Designing a minibinder for a DeoR-type helix-turn-helix protein

How can a small binder grip a surface where oily side chains lie among charged and polar ones? It must cover the former without stranding the latter away from water or a partner. The target posing this problem is an HTH DeoR-type domain-containing protein from the Bacteroidota/Chlorobiota group.

Target sequence: MIKDFENRTIYDPVNDPVSVDDPENDPENERQKHLLFLIGQNRRISITELTKECKVGRETIKRDLNKLKSLNLLQRIGPAKGGHWEVVSS

Starting binder: QLRKKLKKKLKKILKIILKAIEIAVKIIRKKMEKAKNNQEYAKLKKKRNALYSAYIKADKILRKVEKSLQ

The 70-residue binder meets the target mainly through its second helix, which holds every mutated position except 22 and 25 in the first. Each mutant is compared with the baseline, the best binder so far. All structures and outcomes here are computed and await experimental testing.

1. Binder Val25 touches target Phe37, Asn49 grazes target Glu30, Tyr52 rests on target Lys33, His34 and Phe37, and Arg63 pairs with target Glu86. Are valine 25 to methionine, asparagine 49 to serine, tyrosine 52 to arginine and arginine 63 to tyrosine likely to strengthen binding? Result: No, predicted binding is far weaker. No reliable pose emerges, possibly because the ring at 52 is lost.

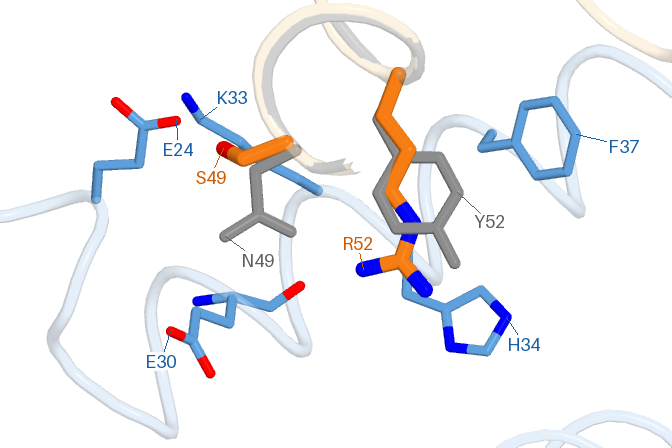
Tyrosine 52 to arginine and asparagine 49 to serine (old gray, new orange), with target Glu30, Lys33 and Phe37 in blue. Throughout, dashed lines are the polar contacts of just the one model drawn; the text follows the consensus of the predictions, so the two can differ.

2. Binder Glu22, Tyr52, Ser53 and Lys60 contact target Gln41, Phe37, Lys33 and Ser89, respectively. Does a mutant with glutamate 22 to histidine, tyrosine 52 to arginine, serine 53 to glutamine and lysine 60 to leucine lose affinity? Result: Yes, predicted affinity falls sharply. Its placement is uncertain, and although Arg52 recurs, any of the four could contribute.

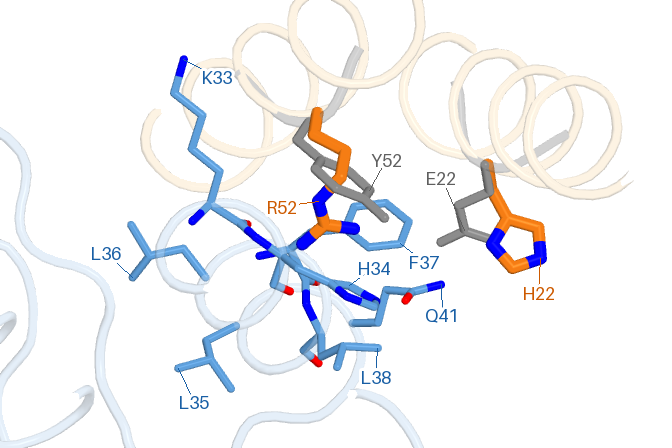
Tyrosine 52 to arginine and glutamate 22 to histidine, with target Phe37 and Gln41.

3. Binder Glu22 lies against target Gln41. How does glutamate 22 to lysine rate? Result: Harmful, by prediction. No dependable pose remains; perhaps this lysine-rich binder tolerates more positive charge poorly here.

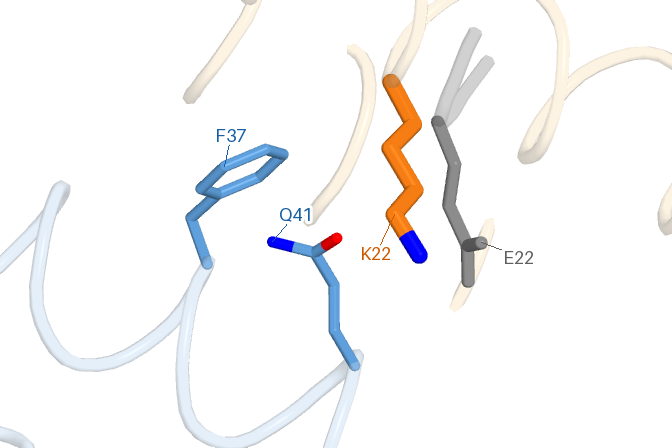
Glutamate 22 to lysine, with target Phe37 and Gln41.

4. Binder Ala50 has no steady partner, Asp59 grazes target Gly40, and Tyr52 and Arg63 meet target Phe37 and Glu86. Are alanine 50 to tyrosine, tyrosine 52 to arginine, aspartate 59 to asparagine and arginine 63 to isoleucine likely to strengthen binding? Result: No, they are predicted to weaken it greatly. The binder cannot be placed reliably, and Arg52 is again a suspect.

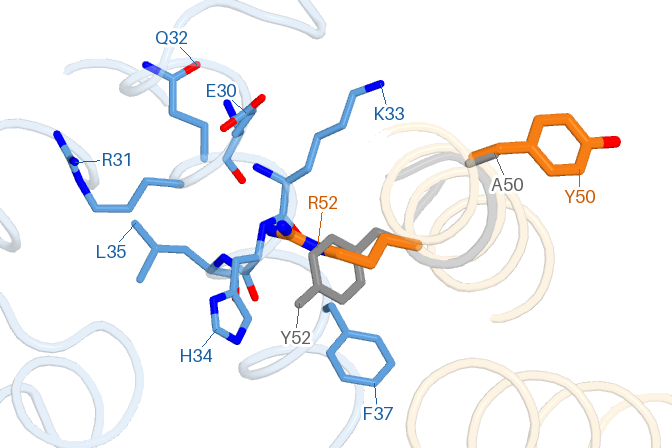
Tyrosine 52 to arginine and alanine 50 to tyrosine, with target Lys33, His34 and Phe37.

5. Binder Ala42 makes no lasting contact. Does the alanine 42 to arginine mutant lose affinity? Result: No, predicted affinity is preserved, and the baseline stays. In a shifted pose, Arg42 touches target Val18 and forms a salt bridge with target Asp16, while binder Arg48 pairs with target Glu30. These bridges may barely repay the cost of displacing water.

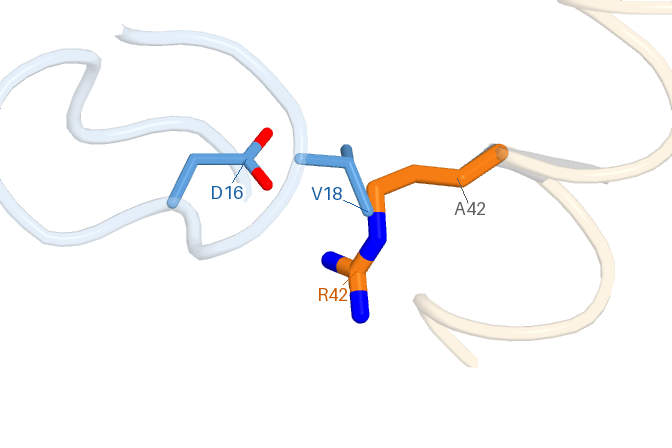
Alanine 42 to arginine, with target Asp16 and Val18.

6. Binder Arg63 contacts target Glu86 and Val87, close to the like charge of target Arg43. How does arginine 63 to proline rate? Result: Very harmful, by prediction. No convincing pose survives, plausibly because proline disrupts the helix.

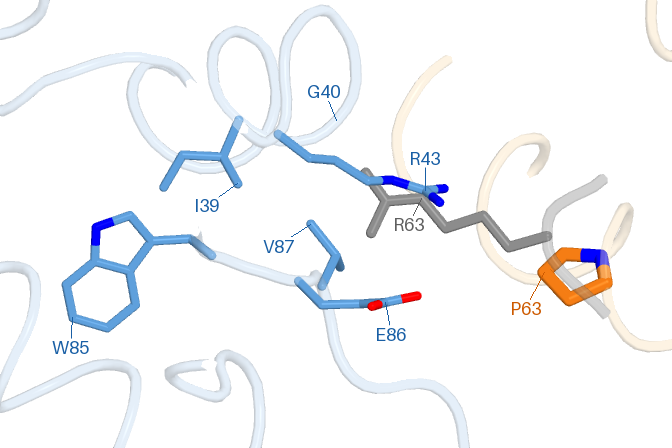
Arginine 63 to proline, with target Arg43, Glu86 and Val87.

7. Binder Asn49 only brushes target Glu24, Glu30 and Lys33. Is asparagine 49 to lysine likely to strengthen binding? Result: No, much weaker binding is predicted. The pose becomes uncertain, which such light contacts do not explain.

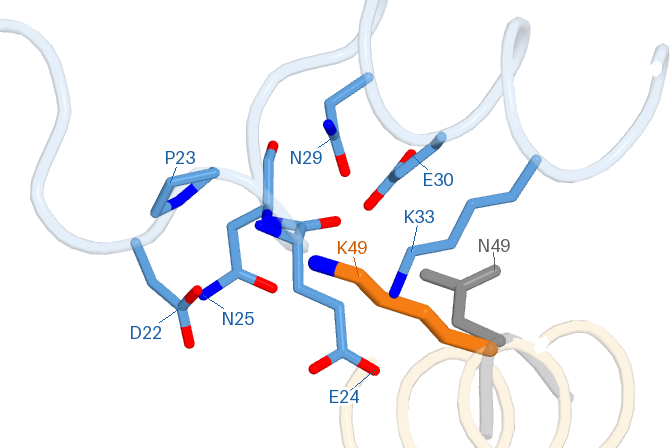
Asparagine 49 to lysine, with target Glu24, Glu30 and Lys33.

8. Binder Lys45, Tyr52 and Lys60 meet target Glu30, Phe37 and Ser89, while binder Lys67 has no steady partner. Do lysine 45 to arginine, tyrosine 52 to glutamate, lysine 60 to arginine and lysine 67 to phenylalanine cost affinity? Result: Yes, the computed loss is large. No clear pose emerges, suggesting that neither charge can replace the ring at 52, though that mutation is not isolated.

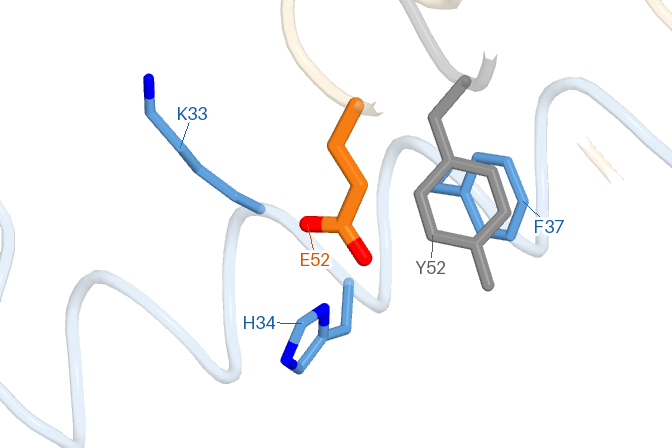
Tyrosine 52 to glutamate, with target Lys33, His34 and Phe37.

9. Binder Lys46 lacks steady contacts, while Tyr52, Lys60 and Arg63 meet target Phe37, Ser89 and Glu86. How do lysine 46 to arginine, tyrosine 52 to phenylalanine, lysine 60 to arginine and arginine 63 to isoleucine rate? Result: Beneficial, by prediction, and all four enter the baseline. Arg46 stays free, Phe52 keeps the ring's contacts, Arg60 hydrogen-bonds to the backbone of target Val88, and binder Arg48 pairs with target Glu30. Ile63 makes little contact but may relieve repulsion from target Arg43. No single mutation can be credited.

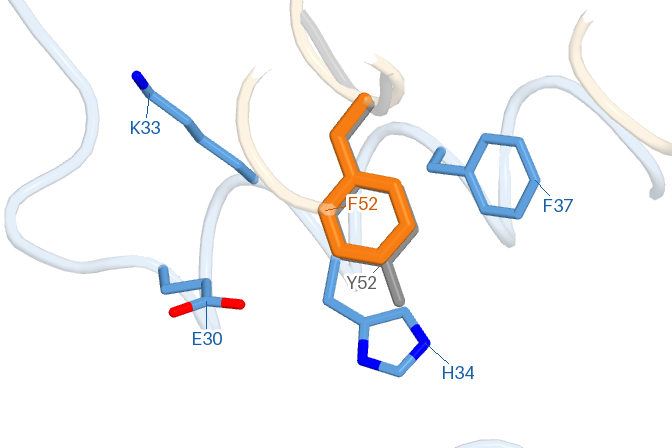
Tyrosine 52 to phenylalanine, with target Lys33, His34 and Phe37.

10. Binder Glu22, Phe52, Asp59 and Arg60 now engage target Gln41, Phe37, Arg43 and Val88, respectively. Are glutamate 22 to lysine, phenylalanine 52 to leucine, aspartate 59 to glutamate and arginine 60 to leucine likely to strengthen binding? Result: No, modelled binding is far weaker. The pose is unresolved; Lys22, unfavorable alone earlier, probably contributes.

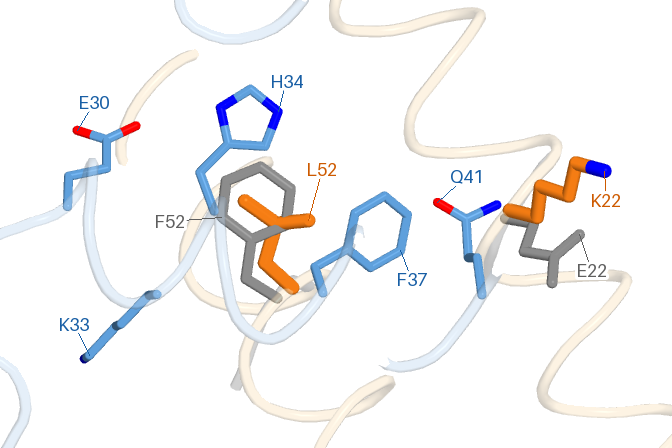
Phenylalanine 52 to leucine and glutamate 22 to lysine, with target Phe37 and Gln41.

11. Binder Ala42 still lacks a partner. Does alanine 42 to arginine cost affinity on this baseline? Result: No, computed affinity holds, but the mutation is not kept. Arg42 pairs with target Asp16 as the pose shifts and binder Tyr55 loses its packing against target Gln41, perhaps an even trade.

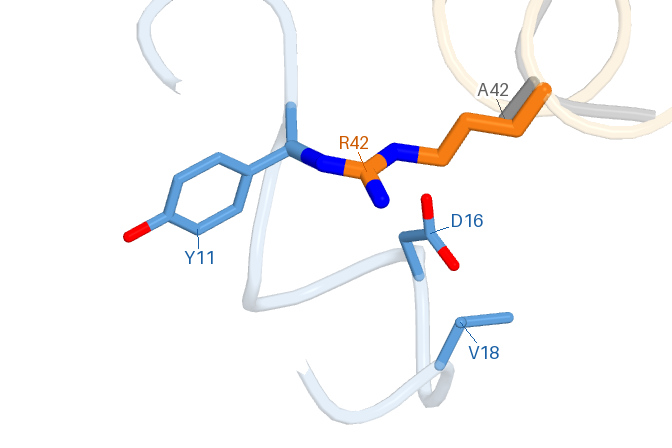
Alanine 42 to arginine, with target Tyr11, Asp16 and Val18.

12. Binder Arg60 bonds to the backbone of target Val88 and touches target Ser89. How does arginine 60 to glycine rate? Result: Harmful, in the model. The Gly60 backbone hydrogen-bonds to target Ser89, which probably cannot offset a lost side chain and a more flexible helix.

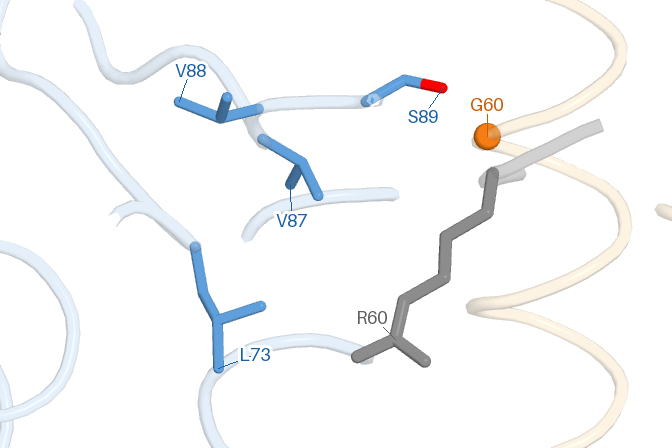
Arginine 60 to glycine, with target Val88 and Ser89.

13. Binder Asn49 now rests against target Glu30. Is asparagine 49 to glutamine likely to strengthen binding? Result: No, it is predicted to be neutral and is not kept. Gln49 holds the same contact, though binder Tyr55 slips off target Gln41. Either uncharged amide seems to fit.

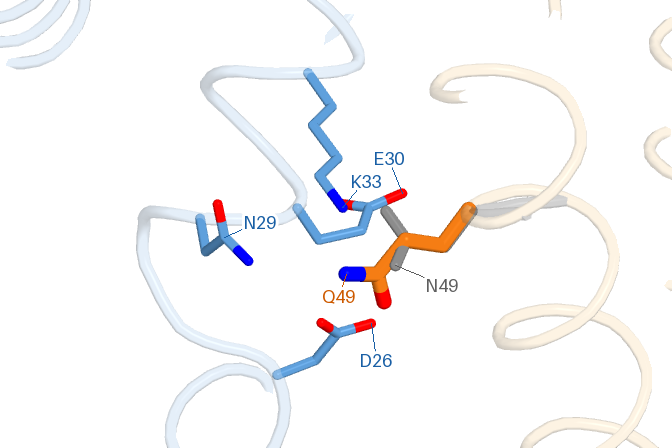
Asparagine 49 to glutamine, with target Glu30 and Lys33.

14. Binder Lys45 and Arg48 pair with target Glu30, Arg60 bonds to target Val88, and Lys67 grazes target Ser89. Do lysine 45 to arginine, arginine 48 to isoleucine, arginine 60 to glutamate and lysine 67 to glutamate cost affinity? Result: Yes, predicted affinity drops steeply. No trustworthy pose remains, perhaps because a salt bridge and a hydrogen bond go together.

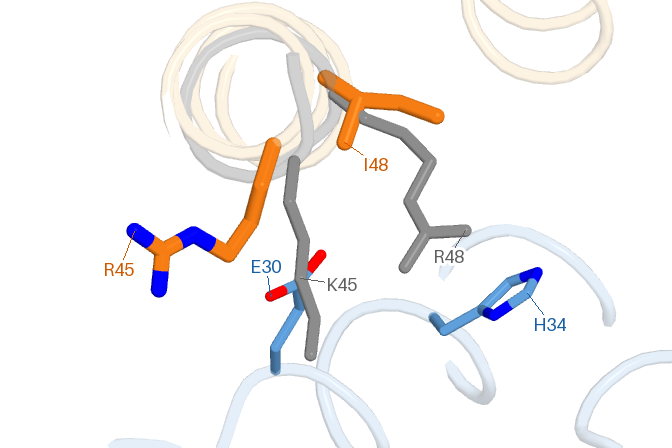
Lysine 45 to arginine and arginine 48 to isoleucine, with target Glu30 and His34.

15. Binder Lys45 forms a salt bridge with target Glu30. How does lysine 45 to arginine rate alone? Result: Beneficial, by prediction, and it joins the baseline. The bridge persists in a shifted pose, and binder Arg46 reaches target Asn25. Arginine's broader charged group may suit the carboxylate better, a benefit apparently masked in mutants 8 and 14.

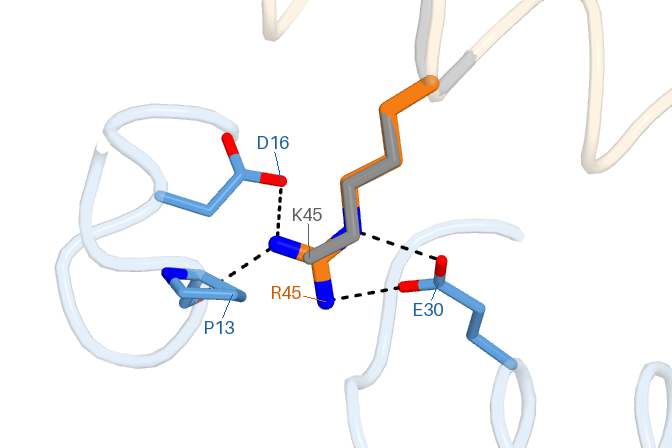
Lysine 45 to arginine, with target Pro13, Asp16 and Glu30.

16. Binder Glu22 touches target Gln41, and binder Ala50 has no steady contact. Are glutamate 22 to threonine and alanine 50 to asparagine likely to strengthen binding? Result: Yes, stronger binding is predicted, and both are kept. The pose shifts, Thr22 hydrogen-bonds to target Gln41, and binder Ile63 settles against target Val87. Asn50 remains free, so the new hydroxyl is a plausible but unproven cause.

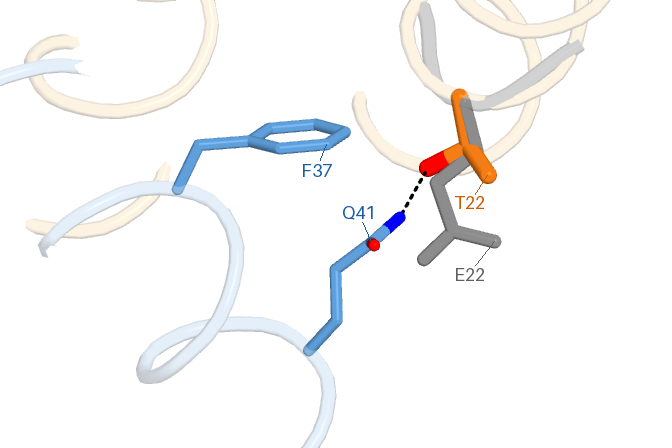
Glutamate 22 to threonine, with target Phe37 and Gln41.

17. Binder Asp59 now only skims target Gly40, Arg43 and Val87. Does the aspartate 59 to leucine mutant lose affinity? Result: No, it gains predicted affinity and becomes the baseline. Leu59 packs against target Val87, probably a better match for that nonpolar side chain. As the pose shifts, binder Thr22 presses against target Gln41, and binder Tyr55 trades its packing there for hydrogen bonds to target Gln41 and the Gly40 backbone.

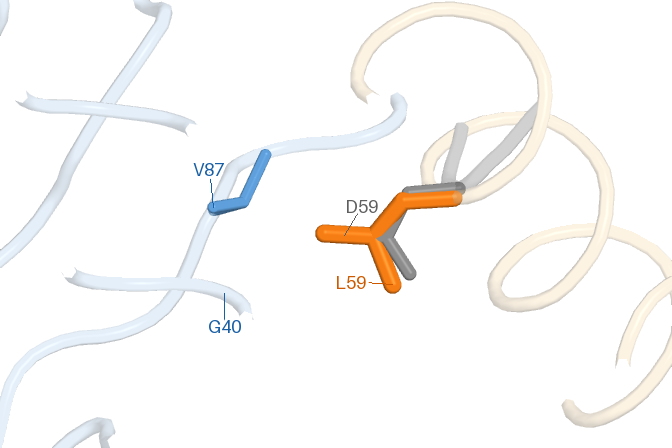
Aspartate 59 to leucine, with target Gly40 and Val87.

18. Binder Arg48 forms a salt bridge with target Glu30. How does arginine 48 to asparagine rate? Result: Very harmful, in the model. Asn48 hydrogen-bonds to Glu30, but the pose shifts: binder Asn49 leaves that glutamate, and binder Phe52 leaves target His34 and Phe37. Binder Arg29 and Thr22 take up those two residues, apparently without making up for the lost bridge and ring packing.

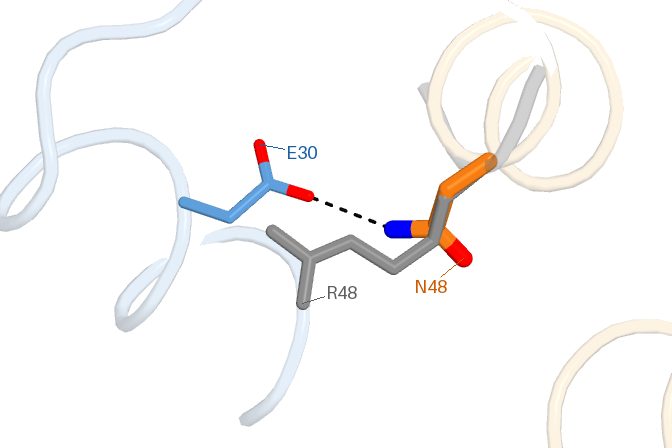
Arginine 48 to asparagine, with target Glu30.

19. Binder Arg45, Phe52 and Ile63 meet target Glu30, Phe37 and Val87, while binder Lys57 has no steady partner. Are arginine 45 to glutamine, phenylalanine 52 to threonine, lysine 57 to valine and isoleucine 63 to tyrosine likely to strengthen binding? Result: No, far weaker binding is expected. No reliable pose is found, plausibly because both a salt bridge and the ring are removed.

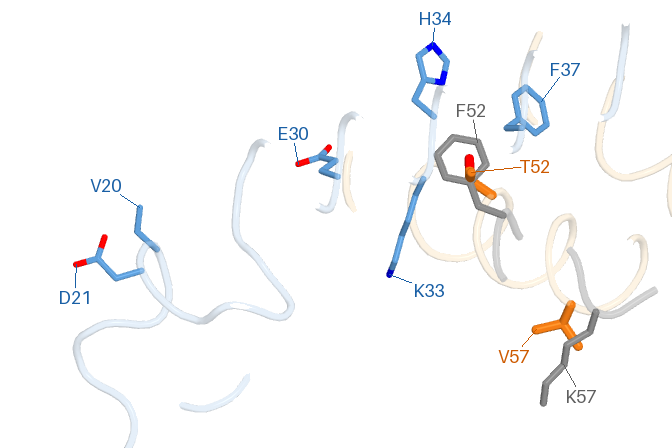
Phenylalanine 52 to threonine and lysine 57 to valine, with target Lys33, His34 and Phe37.

The best design is mutant 17, predicted to bind far better than the start. It carries Thr22, Arg45, Arg46, Asn50, Phe52, Leu59, Arg60 and Ile63.

Final sequence: QLRKKLKKKLKKILKIILKAITIAVKIIRKKMEKAKNNQEYAKLRRKRNNLFSAYIKALRILIKVEKSLQ

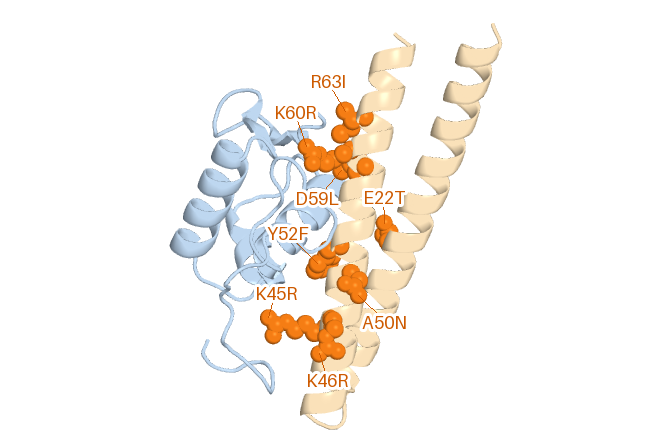
The final complex, with the target pale blue, the binder pale orange and side chains that differ from the start as orange spheres.

What does this target want from a binder? The predictions favor an aromatic ring at binder position 52 against target Lys33, His34 and Phe37, with binder Val25, Tyr55 and Ile56 packing nearby. They favor arginines at 45 and 48 for target Glu30, an uncharged amide at 49, and nonpolar side chains at 59 and 63 over target Val87. Hydrogen bonds complete the modelled interface, from binder Thr22 and Tyr55 to target Gln41, binder Ser53 to target Lys33, and binder Arg60 to the backbone of target Val88.

The predictions disfavor lysine at binder position 22 or 49, asparagine at 48, glycine at 60 and proline at 63. Every mutant lacking the ring at 52 also fares far worse, though always alongside other mutations. An extra salt bridge from position 42 brings no predicted gain.